A binder for this site on the peptidase inhibitor family I36 protein from Nonomuraea must satisfy two kinds of chemistry at once. The strands and loops of the target expose backbone groups and charged side chains that need polar partners when water is displaced, while tryptophan, tyrosine and phenylalanine rings among them present broad nonpolar faces.

Target sequence: MKRVAIAGLMVAAGLVSSSSPATADAGGPKYGCAVGDICFYEDSGLTKKISTGQTGNWSGSGTYSATRAVFNNGTMGGFDHVNLTIRYTWENQVMEDTICVHVAEPRKAWLGIARFDFPLDPIRVQWVPADTVGCDV

Starting sequence of the 68-residue minibinder: VRWSETDDNGDTIELTDDGELELTFRSASGERKMRIAFDPNIDRDDEALVEELFRFARRQRRRMRRRR

In silico complex, binder last:
Amino acid sequence: MKRVAIAGLMVAAGLVSSSSPATADAGGPKYGCAVGDICFYEDSGLTKKISTGQTGNWSGSGTYSATRAVFNNGTMGGFDHVNLTIRYTWENQVMEDTICVHVAEPRKAWLGIARFDFPLDPIRVQWVPADTVGCDV
Amino acid sequence: VRWSETDDNGDTIELTDDGELELTFRSASGERKMRIAFDPNIDRDDEALVEELFRFARRQRRRMRRRR
């Protein structure tokens, strides 16, 4: 009985590492959120991204419904913070609030994260400078 | 927790043991929470950093309370 396994070395693995270019955020993509985007997630652990993020100013409804977390992976400098308008129901009333989502910083990506214990619908993304009223620290 | 504050409406900001700034908005029917700035390794003795984070959190608390 002869079994000769000729292992054809079919390494179909090209280099899977794509080197991220150096950017102002220095951290590259995180949580599936491309550099330059603000992204929305249906879970507080940022593992279930909803659709594509937003690179620029945006208005809509329903696209990101059931959001539980937000991550601002914007490019640092200039208009790198987001005034984010969120819609949700509380005590049988529709609420609309605008919050500032800080930019993720090198080695402090957590600054760009906001989490909520209630579902919400982001309806407006407005990129603003860090010194915008309500965003400055 | 040393890093905690409550306003006249009963709404709180707390730096949790997990390193989150947790905002709690209370009403008669319950509460809702927003959590920002998650760093489990945050140096709680870095008072300038923690004060900066609390200033940011207070601004978000005020904006979330601007209902109507």
């Amino acid at each position: 009985m002869k079994r000769v396994a000729i292992a054809g070395l079919m390494v179909a693995a090209g280099l899977v590492s794509s080197s991220s270019p150096a950017t102002a955020d220095a951290g590259g993509p995180k949580y599936g959120c491309a550099v330059g985007d603000i992204c929305f997630y249906e879970d507080s652990g940022l593992t279930k991204k909803i659709s594509t993020g937003q690179t620029g100013n945006w208005s809509g409804s329903g696209t990101y419904s059931a959001t539980r977390a937000v991550f601002n992976n914007g490019t640092m400098g200039g208009f790198d913070h987001v005034n984010l308008t969120i819609r949700y129901t509380w005590e049988n009333q529709v609420m609309e609030d605008t919050i500032c989502v800080h930019v993720a910083e090198p080695r402090k990506a957590w600054l760009g994260i906001a989490r909520f214990d209630f579902p919400l619908d982001p309806i407006r993304v407005q990129w603003v400078p860090a010194d915008t009223v309500g965003c400055d620290v | 927790v040393r890093w905690s504050e409550t306003d006249d409406n009963g709404d709180t900001i707390e730096l949790t043991d997990d390193g989150e700034l947790e905002l709690t908005f209370r009403s008669a029917s319950g509460e809702r929470k927003m959590r920002i700035a998650f760093d489990p390794n945050i140096d709680r003795d870095d008072e300038a950093l923690v004060e900066e984070l609390f200033r940011f959190a207070r601004r978000q608390r005020r904006r979330m309370r601007r209902r109507r």

All structures here are generated by a model, and all effects on binding are predicted by scoring them, not measured.

In the starting complex, the fourth strand of the binder pairs with the backbone of target Arg115 and Asp117, and the binder helix lies against target Thr98 to His102 and the loop from Gly134 to Val137. Each mutant is made from the working design, the best-scoring binder up to that point. Mutated residues always belong to the binder.

## Mutant 1: positions 32 and 38

With Arg32 to Phe and Phe38 to Leu, the mutant scores far below the starting design. Arg32 hydrogen-bonds to target Tyr88 and lies against target Tyr88, Trp90 and Phe118, whereas Phe38 only grazes target Trp110. The mutant cannot be placed reliably on the target. A phenyl ring cannot supply the arginine's hydrogen bond, but either mutation could be responsible.

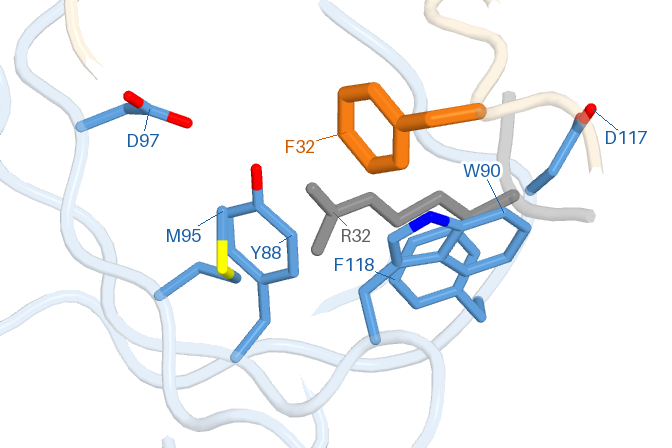
Arg32 to Phe near target Tyr88, Trp90 and Phe118, with the old side chain gray, the new one orange and target residues blue. Dashes in these pictures mark polar contacts in a single prediction; the text goes by what most predictions agree on, which may be fewer bonds.

## Mutant 2: position 56

Phe56 to Ile reduces predicted binding. The phenyl ring projects from the helix onto target Cys100, His102 and Cys135, while isoleucine keeps no persistent contact. The shorter, branched side chain probably cannot span this patch, and a new hydrogen bond from binder Asp39 to target Trp110 does not make up the difference.

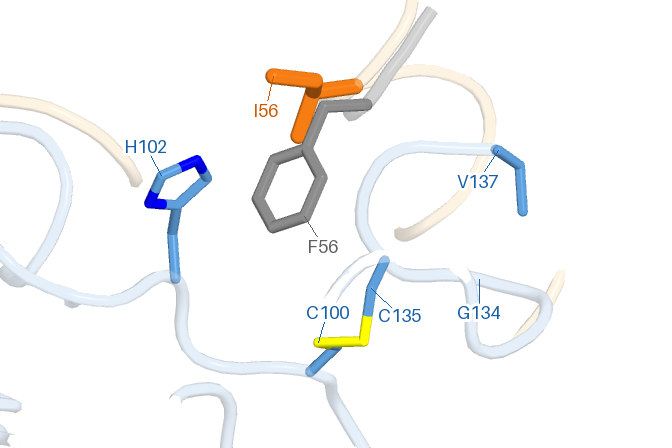
Phe56 to Ile, with target Cys100, His102 and Cys135.

## Mutant 3: position 52

The predicted effect of Glu52 to Leu is strongly negative. This helix glutamate rests against target Val137, a nonpolar neighbor that would seem to suit leucine. The mutant nevertheless has no dependable binding geometry, and the original contact does not explain the loss.

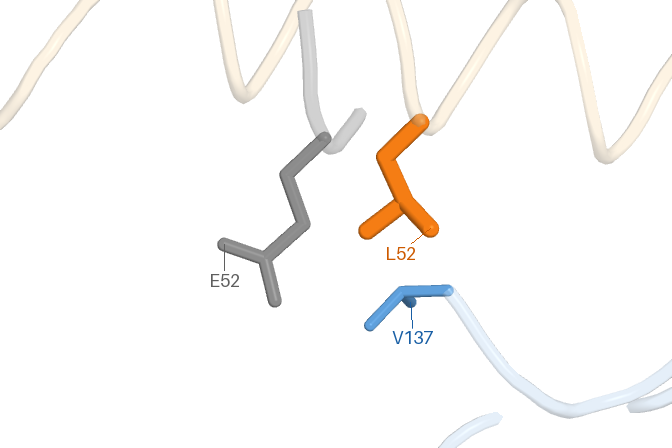
Glu52 to Leu beside target Val137.

## Mutant 4: position 56

Phe56 to Ser is far inferior by the score. Serine retains none of the ring's packing against target Cys100, His102 and Cys135. The binder moves, losing hydrogen bonds from its Ser29 to target Glu91 and from its Gln60 to the backbone of target Cys100. A small polar group evidently replaces the ring even less well than isoleucine, which suggests that the ring helps to seat the helix.

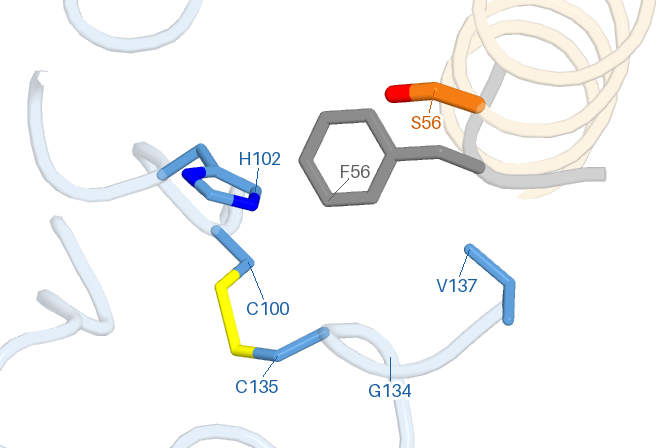
Phe56 to Ser, with target Cys100, His102 and Cys135.

## Mutant 5: position 37

With Ala37 to Thr, the modelled interface deteriorates sharply. Alanine, in the fourth strand, sits against target Trp110, and no reliable complex emerges for threonine. There may be too little room for a side chain that branches next to the backbone.

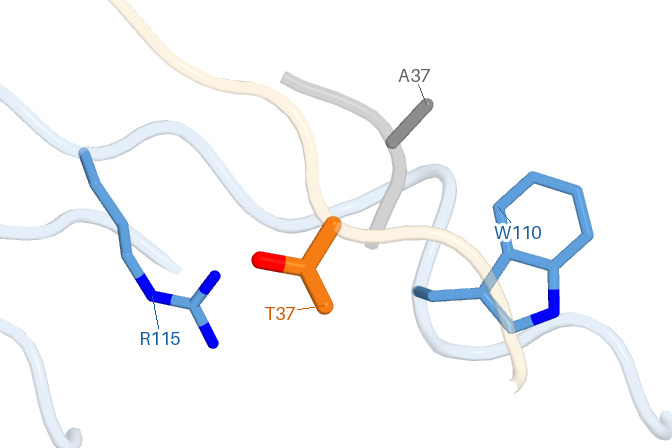
Ala37 to Thr near target Trp110 and Arg115.

## Mutant 6: position 38

Phe38 to Arg scores below the working design. Both side chains make only glancing contact with target Trp110 from a binder loop, and arginine also brushes target Leu111. The binder shifts, however: its Ala37 gains packing with target Leu111, while its Met34 leaves target Ile99 and its Asp39 leaves target Trp110. The cost therefore appears to be indirect.

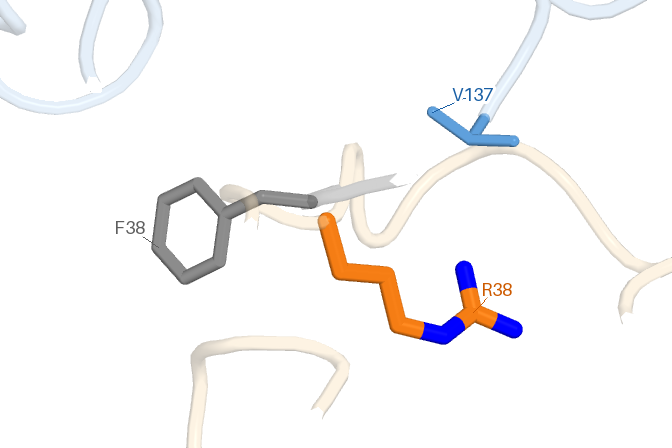
Phe38 to Arg, with target Val137.

## Mutant 7: position 52

Glu52 to Ala greatly reduces predicted binding. In place of the complex in which glutamate meets target Val137, there is again no trustworthy arrangement. Alanine and leucine both suit helices and differ in size, so the missing carboxylate is a plausible common cause, although no target contact shows a role for its charge.

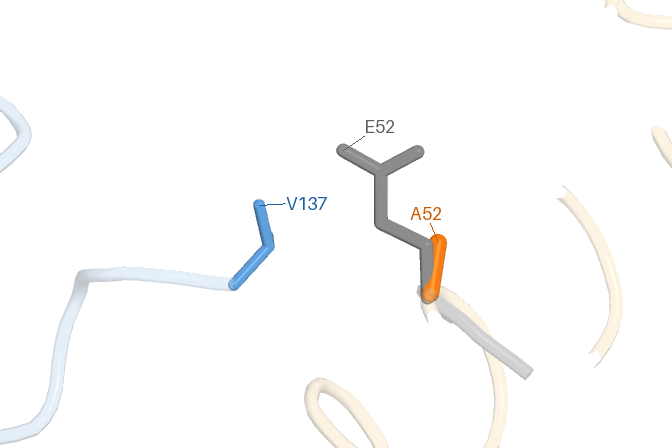
Glu52 to Ala beside target Val137.

## Mutant 8: positions 28 and 32

With Ala28 to Pro and Arg32 to Gln, the mutant scores far above the starting sequence and becomes the working design. Gln32 keeps the packing against target Trp90 and Phe118, but hydrogen-bonds to the backbone of target Thr89 instead of to Tyr88. Loop residue 28 only skims target Glu91 before and after. Elsewhere, binder Arg59 gains a hydrogen bond to the backbone of target Cys135, and binder Met64 reaches target Ile86.

The shorter, neutral amide may fit this aromatic stretch better than arginine, and proline may stiffen the loop. Their contributions cannot be separated.

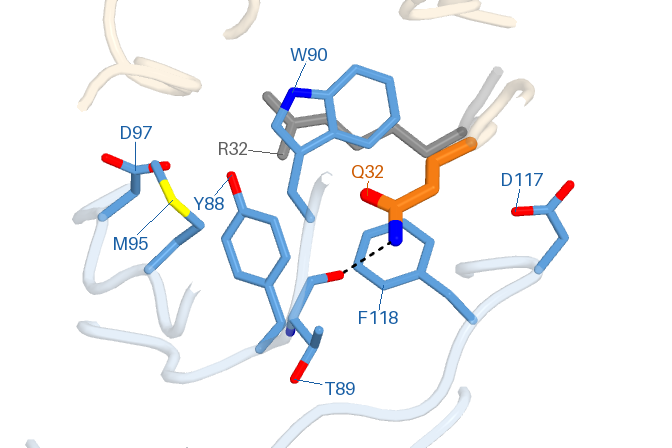
Arg32 to Gln among target Tyr88, Thr89, Trp90 and Phe118.

## Mutant 9: positions 25 and 63

Phe25 to Pro with Arg63 to Asn has a large negative predicted effect. Phe25, in the third strand, lightly touches target Trp90. Arg63 reaches from the helix to hydrogen-bond with target Asn83 and the backbone of Thr98. The mutant has no well-defined placement. Proline, which lacks a backbone NH, could disrupt the strand, and asparagine may be too short for the arginine's partners.

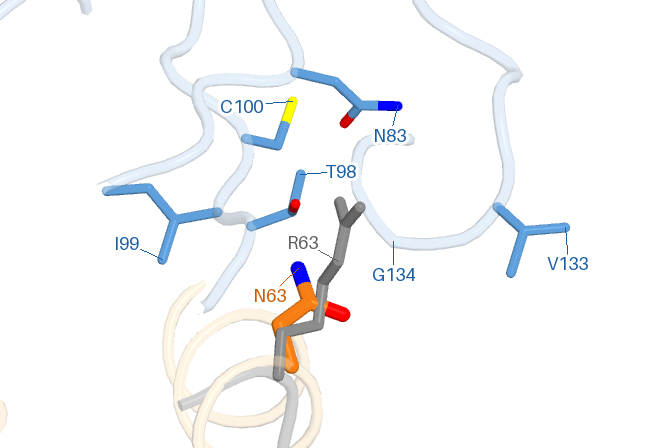
Arg63 to Asn near target Asn83, Thr98 and Ile99.

## Mutant 10: position 66

Arg66 to Pro improves predicted binding and is carried forward. In the loop after the helix, arginine lies against target Trp90, whereas proline merely grazes target Met95. The gains are distant: binder Ala37 leaves target Trp110, packs against target Leu111 and forms main-chain hydrogen bonds with target Leu111 and Ile113. This longer strand pairing may account for the improvement, though the local contacts do not show how proline brings it about.

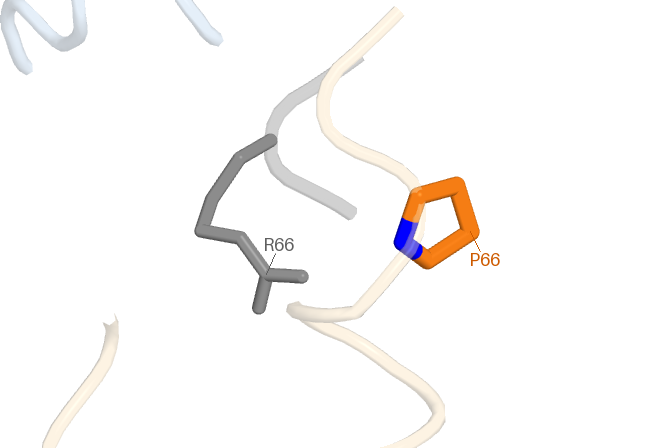
Arg66 to Pro, with no target residue near enough to be drawn.

## Mutant 11: positions 31 and 38

The combination of Glu31 to Lys and Phe38 to Tyr is far inferior by the score. Strand residue 31 scarcely meets target Trp90 with either charge. Phe38 lies against target Trp110 in the working design, but tyrosine makes only marginal contact. The binder shifts, and its Ala37 loses both packing and backbone pairing with target Leu111. The charge reversal, the added hydroxyl or both could be the cause.

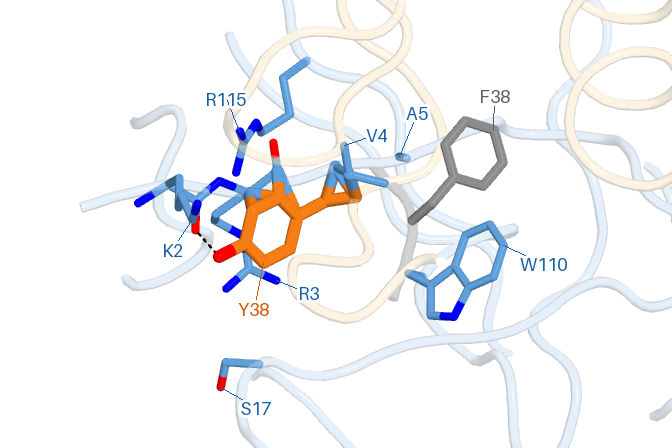
Phe38 to Tyr, with target residues including Trp110 and Arg115.

## Mutant 12: positions 32 and 63

Predicted binding is greatly reduced by Gln32 to Asp with Arg63 to Thr. Aspartate still meets target Trp90, but loses the contacts with target Thr89 and Phe118 and brings a negative charge close to target Glu91. Threonine gives up the hydrogen bonds to target Asn83 and Thr98. Binder Ala37 also loses its backbone pairing. Charge repulsion and shortened reach probably both contribute.

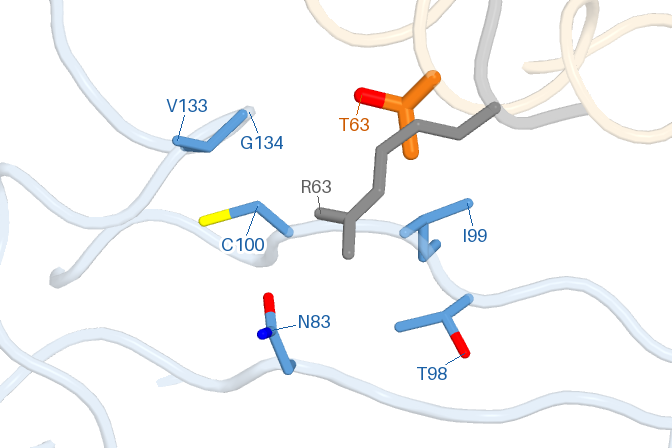
Arg63 to Thr near target Asn83, Thr98 and Gly134.

## Mutant 13: position 56

Phe56 to Tyr leaves predicted binding essentially unchanged, and phenylalanine is retained. Both rings cover target Cys100, His102, Trp110 and Cys135. Tyrosine adds hydrogen bonds to the backbone of target Cys100 and His102, which may only repay the cost of removing water from its hydroxyl. Taken with isoleucine and serine, this points to the ring as the useful feature.

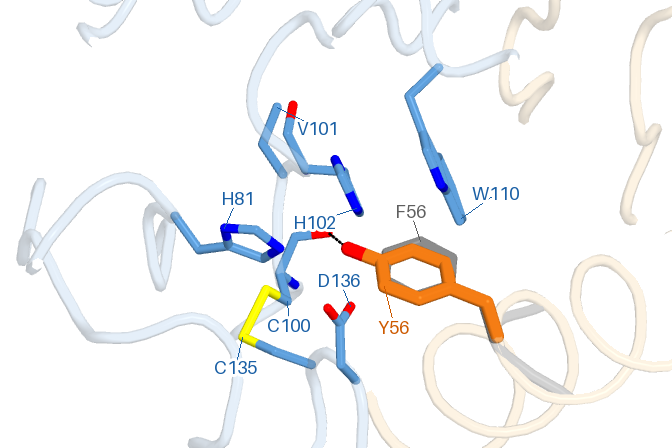
Phe56 to Tyr among target Cys100, His102, Trp110 and Cys135.

## Mutant 14: position 34

The modelled interface deteriorates markedly with Met34 to Phe. Either side chain contacts target Phe116 from the fourth strand. Further along, binder Ala37 and Asp39 lose their main-chain hydrogen bonds to target Leu111 and Ala109, respectively. The rigid ring may disturb a pairing that flexible methionine allows, outweighing a new salt bridge between binder Arg59 and target Asp136.

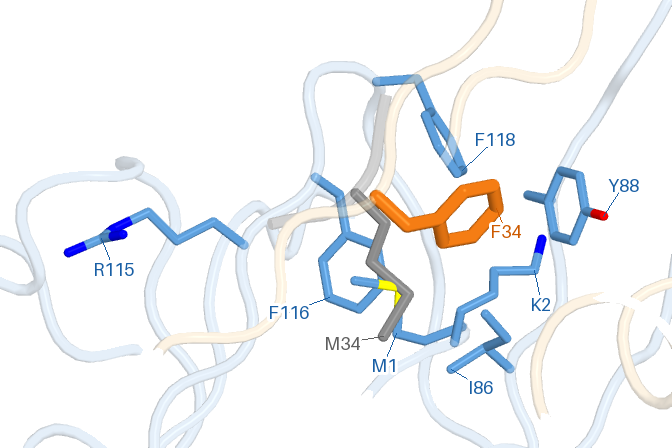
Met34 to Phe near target Tyr88, Phe116 and Phe118.

## Mutant 15: positions 20 and 53

Glu20 to Lys with Leu53 to Phe scores far below the working design. The charge reversal in the third strand removes a salt bridge to target Arg115, and helix residue 53 moves from target Trp110 to Leu111. The binder is displaced, and its Lys33 no longer pairs with target Asp117. Lost attraction and added bulk are both plausible causes, and neither is tested alone.

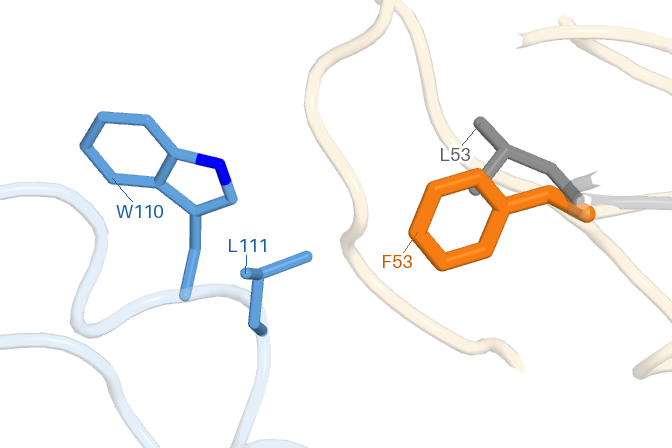
Leu53 to Phe beside target Trp110 and Leu111.

## Mutant 16: positions 37 and 56

For Ala37 to Val with Phe56 to Val, the predicted effect is strongly negative. In a shifted complex, Val37 rests on target Arg115 instead of pairing with target Leu111 and Ile113. Val56 contacts target Val137 in place of the patch that the ring covered. The result agrees with the earlier losses from branched residues at each position.

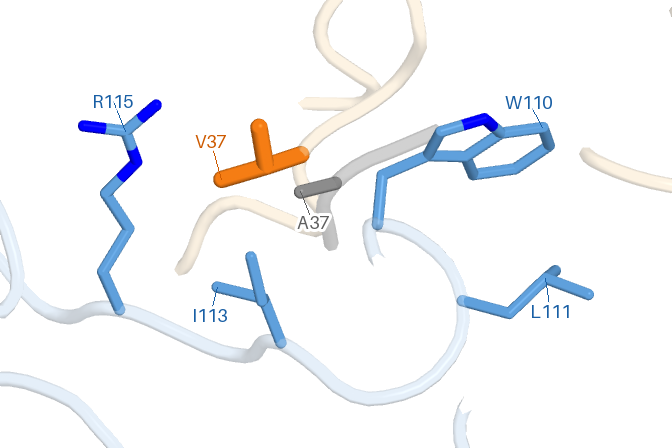
Ala37 to Val, with target Trp110, Leu111, Ile113 and Arg115.

## Mutant 17: position 68

Arg68 to Glu scores about level with the working design and is not adopted. Neither residue holds a lasting contact with the target, which probably explains why the end of the binder chain tolerates a charge reversal.

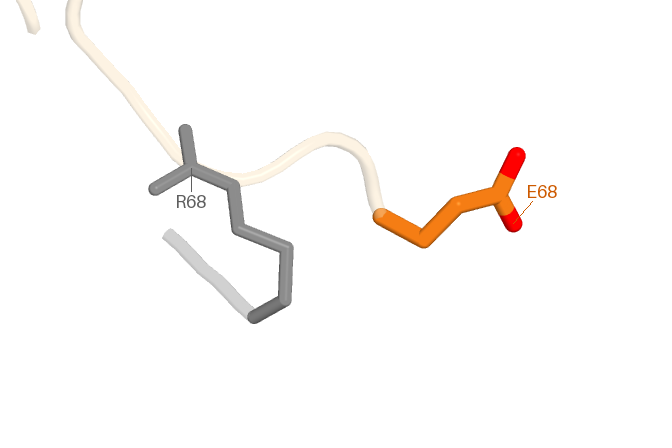
Arg68 to Glu, with no target residue within drawing range.

## Mutant 18: position 67

The predicted effect of Arg67 to Ser is roughly neutral, and arginine stays. This loop residue only brushes target Met95, and serine has no stable partner. The hydrogen bond from binder Ser29 to target Glu91 also disappears, at little apparent cost.

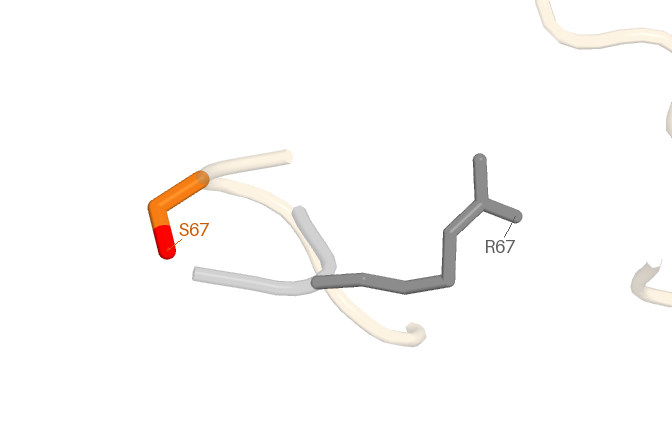
Arg67 to Ser, with no target residue close enough to show.

## The resulting design and what the predictions favor

The best design carries Ala28 to Pro, Arg32 to Gln and Arg66 to Pro. It is far superior to the start by the score, and its interface is predicted with confidence.

Final sequence: VRWSETDDNGDTIELTDDGELELTFRSPSGEQKMRIAFDPNIDRDDEALVEELFRFARRQRRRMRPRR

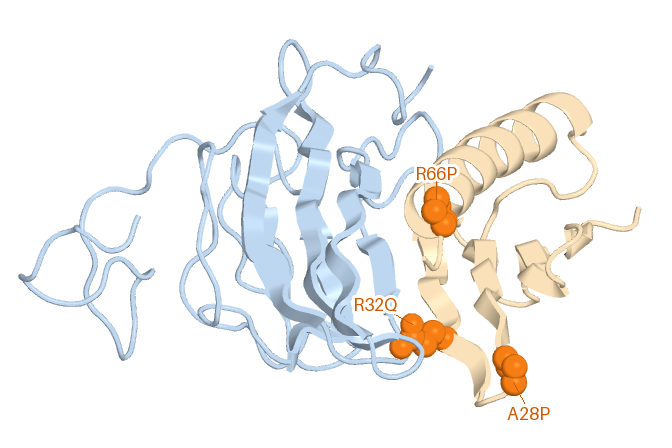
The whole final complex, with the target pale blue, the binder pale orange and side chains that differ from the start as orange spheres.

The predictions favor a binder whose backbone, from Lys33 to Asp39, pairs with the target from Asp117 to Ala109. This segment does best with flexible methionine at 34, small alanine at 37 and phenylalanine at 38 against target Trp110. Glutamine at 32, favored together with proline at 28, combines a hydrogen bond to the target backbone with packing on target Trp90 and Phe118. Proline at 66 also helps, apparently indirectly.

On the helix, the predictions favor an aromatic ring at 56, either phenylalanine or tyrosine, and glutamate at 52 for reasons that the contacts leave unclear. Binder Glu20, Leu53 and Arg63 supply a salt bridge, nonpolar packing and long-reaching hydrogen bonds, respectively, and seem worth keeping, although the evidence comes only from double mutants. Positions 67 and 68 tolerate the changes tried. The substitutions to avoid are branched residues at 37, small or branched residues at 56, phenylalanine at 34, arginine at 38, nonpolar residues at 52 and, less certainly, a negative charge at 32 near target Glu91.